# Reading a Designed Antibody Interface Edit by Edit

The target is a LytR/AlgR family response regulator transcription factor from Bacteroides.

Target sequence, possibly a single domain: MDETDKTLTTDCIYLKNGEFFYKYLYSEIYYIVVSGRCCNIYLSPDKTIKLPLPMTLTELTDFLPMDIFIRAHRSYIVNIQHIERIVGNTLYVGEVVVPIGREYKKEVYSRLNIAGLPSKQ

Starting antibody, with each chain numbered straight through from its first residue: VH: QVQLKESGPGLVAPSQSLSITCTVSGFSLRTLGVNWVRQPPGKGLEWLGMISRDGDTSYNSALKSRLSISKDNSKSQVFLKMNSLHTDDTARYYCARDNPAIMDYWGQGTTLTVSS VL: DIQMTQSPASLSASVGETVTITCRASGNIDGEIAWYQQKQGKSPQLLVYYADNLWDGVPSRFSGSGSGTQYSLKINSLQPEDFGSYYCQHLSDTQTTFGGGTKLEIK

Computed backbone of the complex, before any changes:
């Protein structure tokens, strides 16, 4: 969100699950993955919430602070502070493997402070 | 280090039931799920089903009526049950870690022979 | 359910050659495919996931490609240790499927 935030200064997003909108703190969200028509939100090493996808991942990035989150793959949004390791085309969020899509690789590497990577420019 | 190990009866008569246990170490079943895959002698891989970290199960639609997968998180064990065995169920049975959808670590497999 | 048609079923090649194994999905899978190698008497091992992501420790002579319904695993400069069977997998948490396999024999 850049110039037209929704006047809310919260650290959370509300997502529909059944008849209620539930609060999810950004710091608790490790990553979000879309499989079929479901959105899997990973909140900790041992907690997952499976929801019907309320919108496309592209649209969901409009509601998420992209200084905290990054689109790593067509199917994945990752919380940057929970990335523990990176190698080649793979991010590690704890033990979980997250792919870095070809179209997303430059953006992902530019957002991470990786010591010793060559600066070609 | 991540390990999975299958243990089962080895030899079972037709019409009986199979029970195979997958014991995992180096990760928590609360964090990642497990797939079951079999391979008949000289043939390809056949996915049987999986159990997610949350305990949700999915099964190969062709075998669903005969399969049951469950787990015990505290014992780090996943269980495969298959009813009404045929000689065609003779195969090597594998468990493999689901991360997510990819099978990044596999057990060595255990052989089941269904024979009179 | 997505069916994965893998070809060829068997393949013979010499060391140093480049080989390509293909999988065709019965519907669009949007790169949700993995490739496995199984050496004789061993468990399968992951090579490539999400179409073109090389798994840790896999030699760079392996590569995956494709989109939509057509996908390939390519092995450049074939080595003797590459002998074995290769399988593609449609990545799904509800109904995953394997291709029929390709047996690669080194001349």
């Amino acid at each position: 969100m850049d110039e037209t935030d929704k006047t809310l200064t919260t650290d959370c997003i509300y997502l529909k699950n059944g008849e209620f909108f539930y609060k999810y703190l950004y710091s608790e969200i490790y990553y979000i993955v879309v499989s079929g028509r479901c959105c899997n939100i990973y909140l900790s090493p041992d907690k997952t919430i499976k929801l019907p996808l309320p919108m496309t991942l592209t649209e969901l990035t409009d509601f998420l602070p992209m200084d905290i989150f990054i689109r790593a793959h067509r199917s994945y949004i990752v919380n940057i502070q929970h990335i523990e390791r990176i190698v080649g085309n793979t991010l590690y969020v704890g033990e979980v493997v997250v792919p870095i899509g070809r179209e997303y690789k430059k953006e992902v590497y530019s957002r991470l402070n990786i010591a010793g990577l060559p600066s070609k420019q | 280090q991540v390990q999975l190990k299958e243990s089962g009866p080895g030899l079972v008569a037709p019409s009986q039931s199979l029970s195979i246990t997958c014991t995992v170490s180096g990760f928590s079943l609360r964090t990642l799920g497990v797939n079951w895959v079999r391979q008949p002698p000289g043939k390809g891989l056949e996915w049987l089903g999986m159990i997610s970290r949350d305990g949700d199960t999915s099964y190969n639609s062709a075998l669903k009526s005969r399969l049951s997968i469950s787990k015990d998180n505290s014992k780090s064990q996943v269980f495969l049950k298959m009813n009404s065995l045929h000689t065609d169920d003779t195969a090597r049975y594998y468990c493999a870690r689901d991360n997510p959808a990819i099978m990044d670590y596999w057990g060595q497999g255990t052989t089941l022979t269904v024979s009179s | 359910d997505i069916q994965m048609t893998q070809s060829p079923a068997s393949l013979s090649a010499s060391v140093g050659e480049t080989v390509t194994i293909t999988c065709r999905a019965s519907g669009n899978i949007d790169g949700e495919i993995a490739w496995y190698q199984q050496k004789q008497g061993k468990s399968p091992q992951l090579l490539v996931y999400y179409a073109d992501n090389l798994w840790d420790g896999v030699p760079s002579r392996f590569s995956g490609s494709g989109s939509g319904t057509q996908y390939s695993l390519k092995i450049n400069s074939l080595q003797p240790e590459d002998f074995g069977s290769y399988y593609c997998q449609h990545l799904s948490d509800t109904q995953t499927t394997f291709g029929g396999g390709t047996k690669l024999e080194i001349k």

Every structure here is a computed model, and every verdict on binding comes from scoring those models, not from an experiment.

## 1. What do heavy-chain R30P + N99L and light-chain D56I do together?

This design is far less likely to bind, by the model, so the template stays as it was. In the template, heavy-chain Arg30 (CDR-H1) rests against target Asp46. Heavy-chain Asn99 (CDR-H3) hydrogen-bonds to the backbone of target Glu95 and Val97, and light-chain Asp56 (CDR-L2) hydrogen-bonds to target Tyr92. The new design has no reliable predicted arrangement, so its contacts can't be read. One likely factor is that leucine and isoleucine cannot make the side-chain hydrogen bonds they replace.

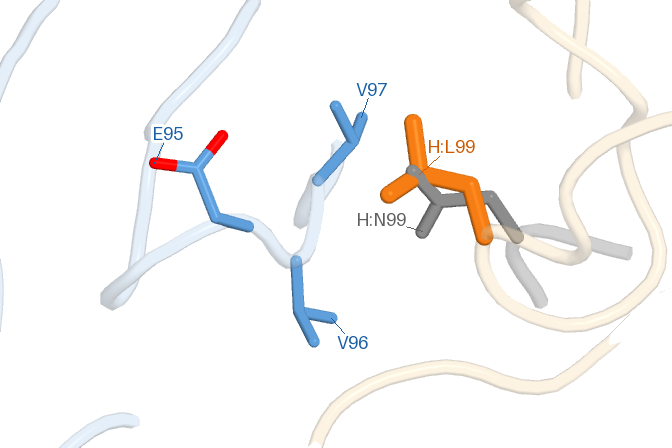
Heavy-chain N99L, with the old side chain in gray, the new one in orange and target Glu95, Val96 and Val97 in blue. Throughout, dashed lines are the polar contacts of just the one model drawn; some don't hold up in repeat predictions, and the text doesn't count them.

## 2. Can heavy-chain T31I + A101V improve the fit?

Yes: the pair is predicted to boost binding, and it becomes the new template. Residue 31 sits in CDR-H1, where threonine lies against target Pro45 and isoleucine lies against target Asp46 instead. Residue 101, in CDR-H3, has no lasting target contact before or after. Elsewhere, light-chain Asn53 gains a hydrogen bond to the backbone of target Ile100, while heavy-chain Pro100 loses its packing on Val96. These small shifts don't clearly explain the gain, and the two edits can't be separated.

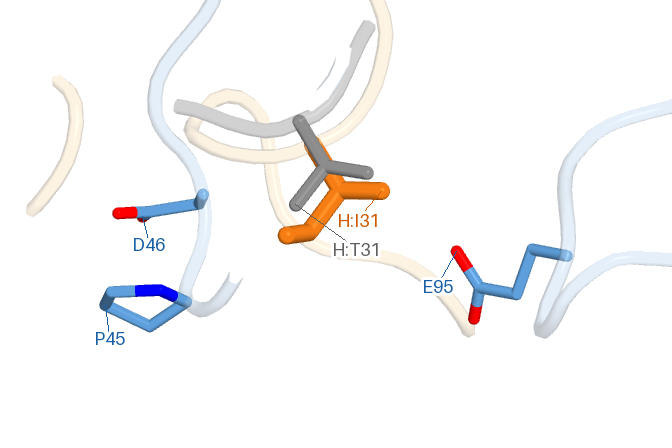
Heavy-chain T31I beside target Pro45, Asp46 and Glu95.

## 3. Does more negative charge help, through light-chain G31D + S92D?

Predicted binding is essentially unchanged, and the template is kept. Gly31 (CDR-L1) touches nothing steadily, whereas Asp31 forms a salt bridge with target Arg102, as opposite charges should. Asp92 (CDR-L3) finds no steady partner, just like the serine before it. Light-chain Glu32 also pairs with target Arg74, but light-chain Tyr50 loses its packing on target Tyr76. That loss may offset the new charge pairs.

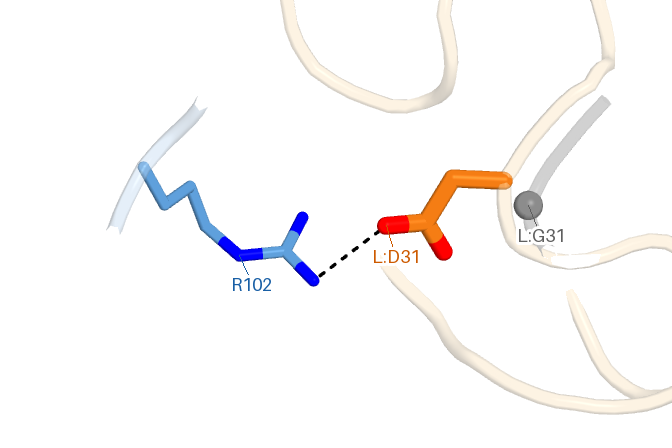
Light-chain G31D and target Arg102.

## 4. What follows from light-chain Y49F + Y50S + D93Y?

The three edits together are predicted to diminish binding, so they are not carried forward. Tyr49, a framework residue, hydrogen-bonds to target Thr90 and to the backbone of Asn89. Phenylalanine keeps the packing on Val97 and Pro99 but, lacking the hydroxyl, loses both bonds. Tyr50 (CDR-L2) packs on target His73, Tyr76 and Pro99 and hydrogen-bonds to Tyr76, while the small Ser50 only grazes His73 and Pro99. In CDR-L3, Tyr93 gains packing on target Ser35. The lost tyrosine contacts probably outweigh that gain.

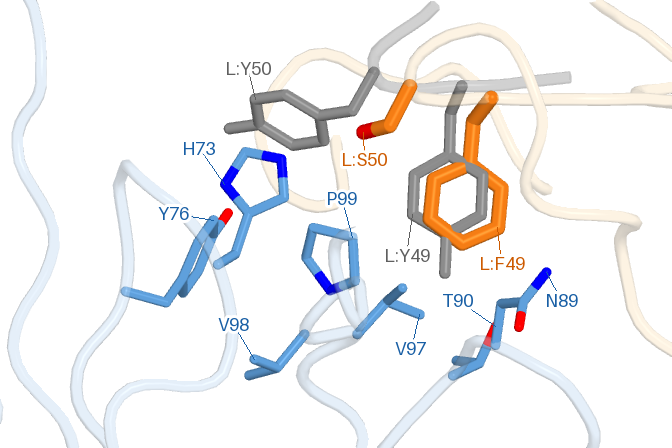
Light-chain Y49F and Y50S among target residues including His73, Tyr76, Asn89, Thr90, Val97 and Pro99.

## 5. Are longer acids better, with light-chain N53E + D93E?

This design is less likely to bind, by the model, and the template stands. In CDR-L2, Asn53 hydrogen-bonds to the backbone of target Ile100. Glu53 turns to Asn89 instead, bonding to both its side chain and its backbone. In CDR-L3, Glu93 gains a hydrogen bond to target Ser35, where aspartate made only glancing contact. Light-chain Asp56 loses its packing on target Val87, but on paper the contacts look no poorer. They don't explain the drop.

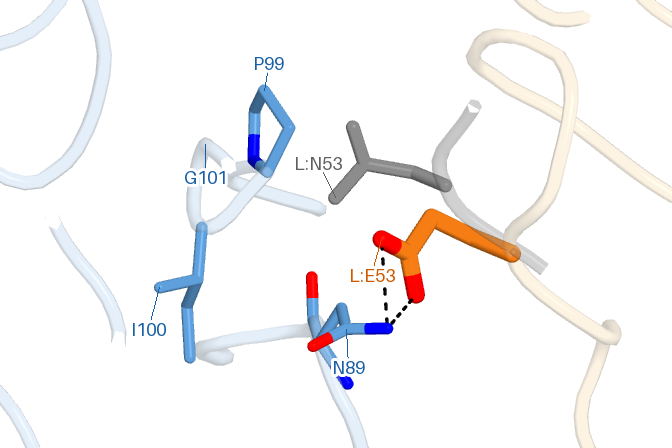
Light-chain N53E near target Asn89, Pro99, Ile100 and Gly101.

## 6. How does the model judge heavy-chain F27L with light-chain E32L?

It predicts weaker binding, and the template is unchanged. Heavy-chain residue 27 (CDR-H1) has no steady target contact as either phenylalanine or leucine. Light-chain residue 32 (CDR-L1) has only a slight one, which moves from target Val34 to Arg74. Farther off, light-chain Asn53 loses its hydrogen bond to the backbone of target Ile100, while heavy-chain Pro100 gains packing on Tyr76. The lost bond may contribute, but the contacts leave most of the result unexplained.

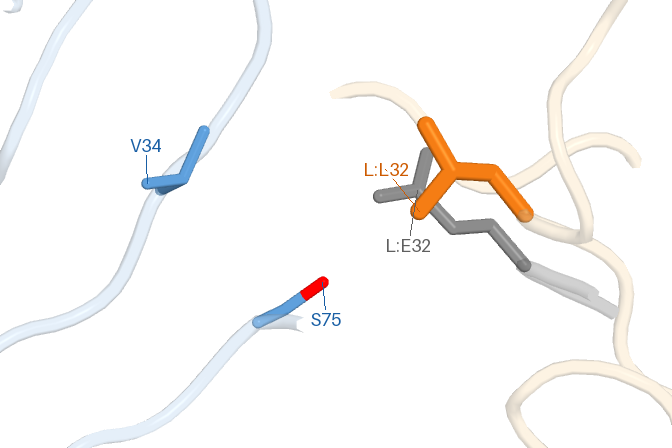
Light-chain E32L with target Val34 and Ser75.

## 7. Can heavy-chain N99M combine with light-chain Y49N + D56E?

The combination is predicted to diminish binding severely, and the template remains. Three working positions change at once: Asn99 with its hydrogen bonds to the backbone of target Glu95 and Val97, Tyr49 with its bonds and packing around Thr90, Val97 and Pro99, and Asp56 with its packing on Val87. No dependable model of the new complex emerges, so blame can't be assigned. Methionine's nonpolar side chain, at least, is a poor substitute for asparagine's hydrogen bonding.

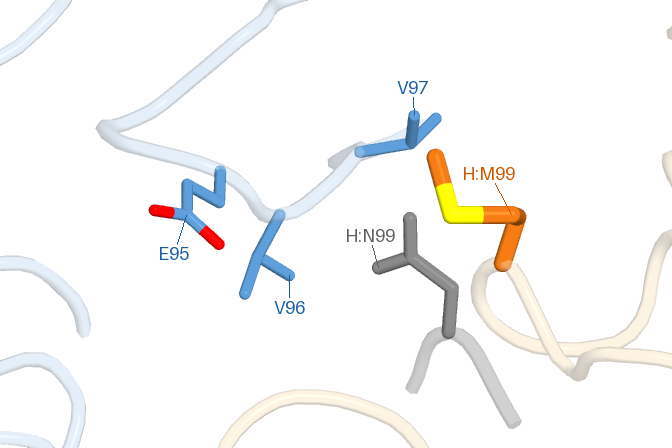
Heavy-chain N99M facing target Glu95, Val96 and Val97.

## 8. What becomes of heavy-chain L32N + R53G with light-chain Y50F?

By the model, this design is far less likely to bind, and nothing is carried forward. In the template, Leu32 (CDR-H1) packs against target Glu95, Arg53 (CDR-H2) against target Tyr42 and Asp46, and light-chain Tyr50 against His73, Tyr76 and Pro99. The prediction offers no trustworthy placement for the replacements. Glycine has no side chain to reach the target with, which plausibly hurts, though all three edits arrive together.

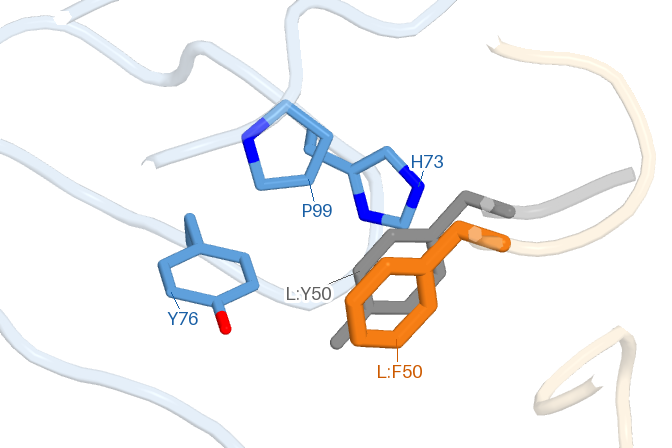
Light-chain Y50F near target His73, Tyr76 and Pro99.

## 9. Do heavy-chain R30T and light-chain G31D change much?

They leave predicted binding about where it was, and the template is retained. Arg30 (CDR-H1) has only a faint contact with target Asp46 in this template, and Thr30 has no steady one. Light-chain Asp31 again finds a positive partner, this time target Arg74 rather than Arg102. An aspartate that can pair with either arginine is perhaps not held firmly by one, which would fit the flat result.

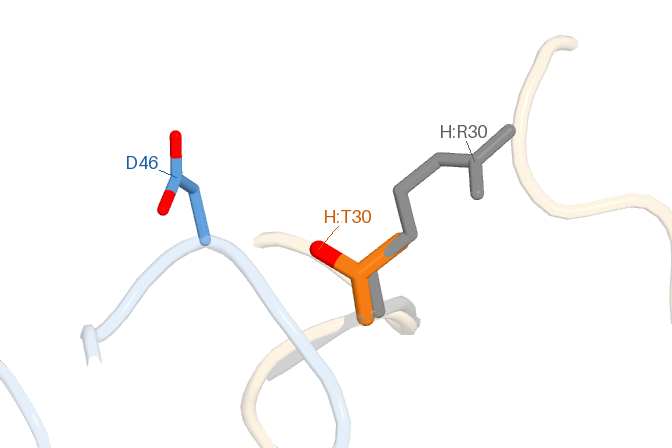
Heavy-chain R30T and target Asp46.

## 10. Can serine stand in three times, as heavy-chain R53S + R97S + N99S?

The triple edit is predicted to diminish binding by a large margin, so the template does not move. Arg53 packs on target Tyr42 and Asp46, Arg97 (CDR-H3) lightly touches Glu95, and Asn99 bonds to the backbone of Glu95 and Val97. With serine at all three places, no credible predicted pose is left to inspect. Serine is polar but much shorter than arginine, so lost reach is a reasonable suspicion.

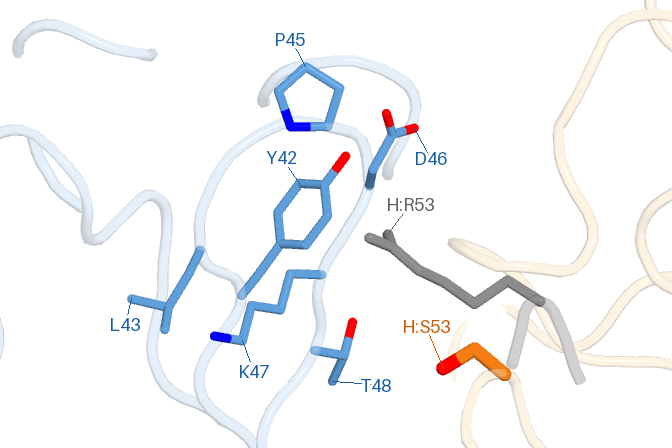
Heavy-chain R53S by target residues including Tyr42, Pro45, Asp46 and Thr48.

## 11. Would a large aromatic help, in heavy-chain R53W with light-chain N53T?

Binding is predicted to weaken, and the template is kept. Trp53 packs broadly on target Asn40, Thr48, Ile49 and Lys50, and light-chain Thr53 hydrogen-bonds to the backbone of target Asn89. The whole binder shifts, however. Heavy-chain Asp54 gains a salt bridge with Lys50, while light-chain Tyr50 loses its hydrogen bond to Tyr76 and its packing on His73. Tryptophan's bulk may force the move, at the light chain's expense.

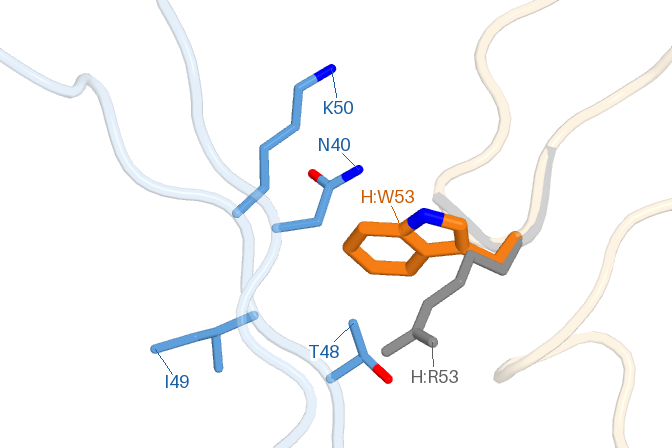
Heavy-chain R53W with target Asn40, Thr48, Ile49 and Lys50, the old binder laid onto the new pose.

## 12. What do heavy-chain G26P + R97M and light-chain Y50D bring?

They bring a design that is less likely to bind, by the model, and the template holds. Residue 26 (CDR-H1) has no steady target contact in either form, and Met97 gives up the light touch Arg97 had on Glu95. Light-chain Asp50 hydrogen-bonds to target His73 and still packs on Pro99, but both contacts with Tyr76 are gone. Heavy-chain Pro100 and Val101 gain packing on Val96 and Pro99. Losing tyrosine's aromatic surface is a likely cost, though not an isolated one.

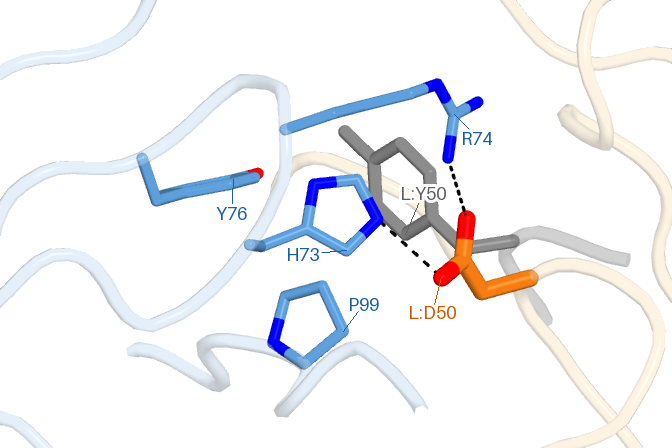
Light-chain Y50D around target His73, Arg74, Tyr76 and Pro99.

## 13. How do heavy-chain P100T + I102K and light-chain G31D fare?

This design is predicted to boost binding by a large margin and becomes the new template. In CDR-H3, Pro100 only brushes the target, while Thr100 hydrogen-bonds to the backbone of Val97 and packs on it. Ile102 packs on Val97, while Lys102 hydrogen-bonds to Tyr92. Light-chain Asp31 pairs with Arg102. The binder also shifts, letting heavy-chain Asp54 (CDR-H2) hydrogen-bond to target Tyr42. The added polar contacts plausibly drive the gain. G31D brought little in two earlier designs, so it is unlikely to explain everything, but the three are not separated here.

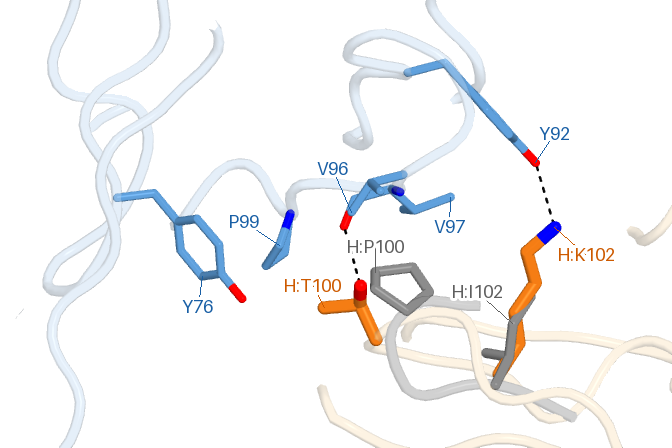
Heavy-chain P100T and I102K near target Tyr76, Tyr92, Val96, Val97 and Pro99, the old binder laid onto the new pose.

## 14. Is there room for heavy-chain R53L + T100F with light-chain D31E?

The model rates this design far less likely to bind, and the template stays. Arg53 now hydrogen-bonds to target Tyr31 and to the backbone of Pro45, whereas Leu53 only packs on Thr48. Phe100 packs on Tyr31, Tyr76 and Val96 but gives up threonine's hydrogen bond to Val97. Glu31 loses the salt bridge with Arg102. Heavy-chain Asp54 also drops its hydrogen bonds to Tyr42 and Thr48. The new nonpolar packing probably can't repay so many lost polar contacts.

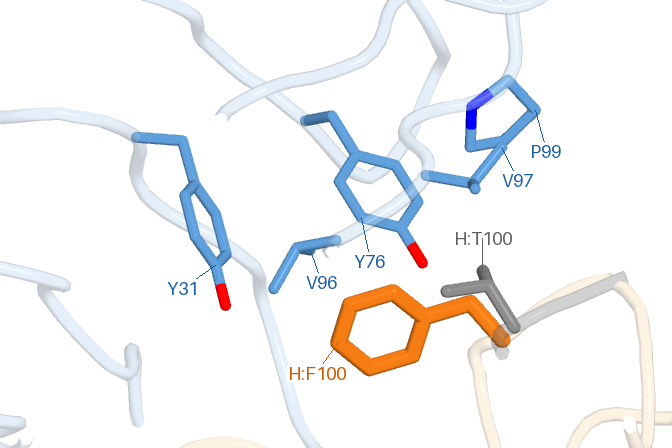
Heavy-chain T100F beside target Tyr31, Tyr76, Val96, Val97 and Pro99.

## 15. What if CDR-H2 carries heavy-chain R53M + D56W?

Predicted binding diminishes, and the template is unchanged. Met53, like leucine before it, packs on target Thr48 and makes none of arginine's hydrogen bonds. Asp56 holds a salt bridge with target Lys50, while Trp56 has no steady contact at all. Asp54 again loses its hydrogen bonds to Tyr42 and Thr48, though light-chain Glu32 gains a salt bridge with Arg74. Replacing charged side chains with uncharged ones next to Lys50 and Asp46 is a probable cause, shared between the two edits.

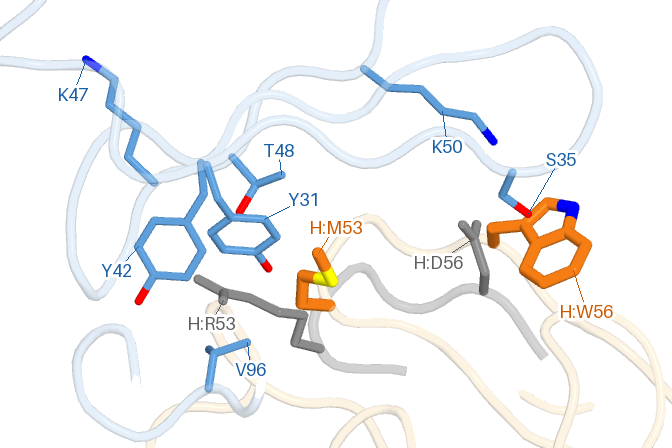
Heavy-chain R53M and D56W among target residues including Tyr31, Tyr42, Thr48 and Lys50.

## 16. Does the template need both residues that heavy-chain T100P and light-chain D31G remove?

With both reverted, the design is less likely to bind, by the model, so the template keeps them. Pro100 merely skims target Tyr76, Val96 and Val97, without threonine's hydrogen bond to the Val97 backbone. Gly31 cannot pair with Arg102, although neighboring light-chain Asp30 swings from Arg74 to Arg102 and partly covers the gap. Lys102, still present, is evidently not enough by itself to hold the full predicted gain. The lost threonine bond is a likely contributor.

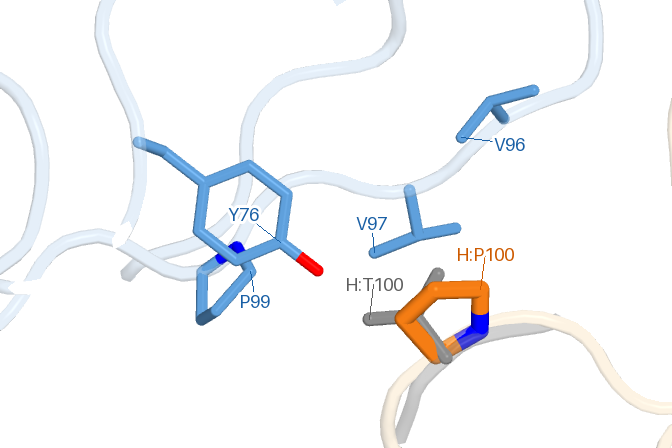
Heavy-chain T100P with target Tyr76, Val96, Val97 and Pro99.

## 17. How much does the exact acid matter, in light-chain D30E + D31Q?

Very little, it seems: predicted binding is about the same, and the template stands. Both residues lie in CDR-L1. Glu30 keeps the salt bridge with target Arg74, since it carries the same charge as aspartate. Gln31 is uncharged and loses the one with Arg102, yet the design holds level. Small gains elsewhere, such as heavy-chain Arg30 packing on Asp46, may compensate.

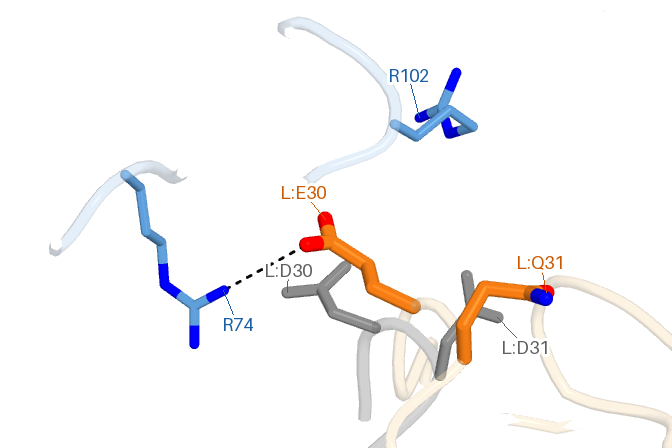
Light-chain D30E and D31Q with target Arg74 and Arg102.

The best design overall is therefore the template set by P100T + I102K + G31D, which also carries T31I + A101V. It is predicted to bind far better than the starting antibody.

Final antibody: VH: QVQLKESGPGLVAPSQSLSITCTVSGFSLRILGVNWVRQPPGKGLEWLGMISRDGDTSYNSALKSRLSISKDNSKSQVFLKMNSLHTDDTARYYCARDNTVKMDYWGQGTTLTVSS VL: DIQMTQSPASLSASVGETVTITCRASGNIDDEIAWYQQKQGKSPQLLVYYADNLWDGVPSRFSGSGSGTQYSLKINSLQPEDFGSYYCQHLSDTQTTFGGGTKLEIK

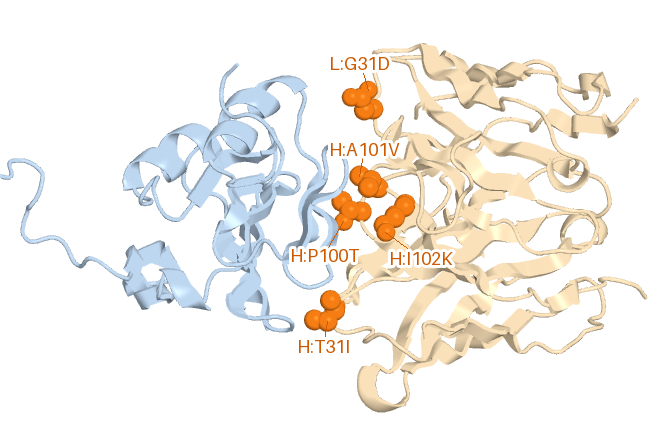
The whole final complex, target in pale blue and binder in pale orange, with side chains that differ from the start shown as orange spheres.

## What does this target want from a binder?

The predictions favor a polar, well-anchored CDR-H3. Heavy-chain Asn99 should stay: leucine, methionine and serine all appear in designs that fall far behind, though never alone. Position 100 favors threonine, which can bond to the Val97 backbone, over proline or phenylalanine. Lys102 suits Tyr92, but it was tested only within a joint gain.

In CDR-H2, Arg53 is the safest choice. Glycine, serine, tryptophan, leucine and methionine all sit in weaker designs, again always with other edits. Asp56 offers a negative charge to target Lys50, and Asp54 adds hydrogen bonds nearby.

On the light chain, the predictions favor tyrosine at 49 and 50 and asparagine at 53, since every design that changes them loses ground. CDR-L1 is more forgiving. An acid at 30 suits Arg74, while position 31 can pair with Arg102 but tolerates glutamine.

What to avoid is trading side chains that hydrogen-bond or carry charge for greasy or very small ones at these anchor points. New packing alone rarely makes up for it here. Because most edits came in groups, these are leanings to test singly, not settled rules.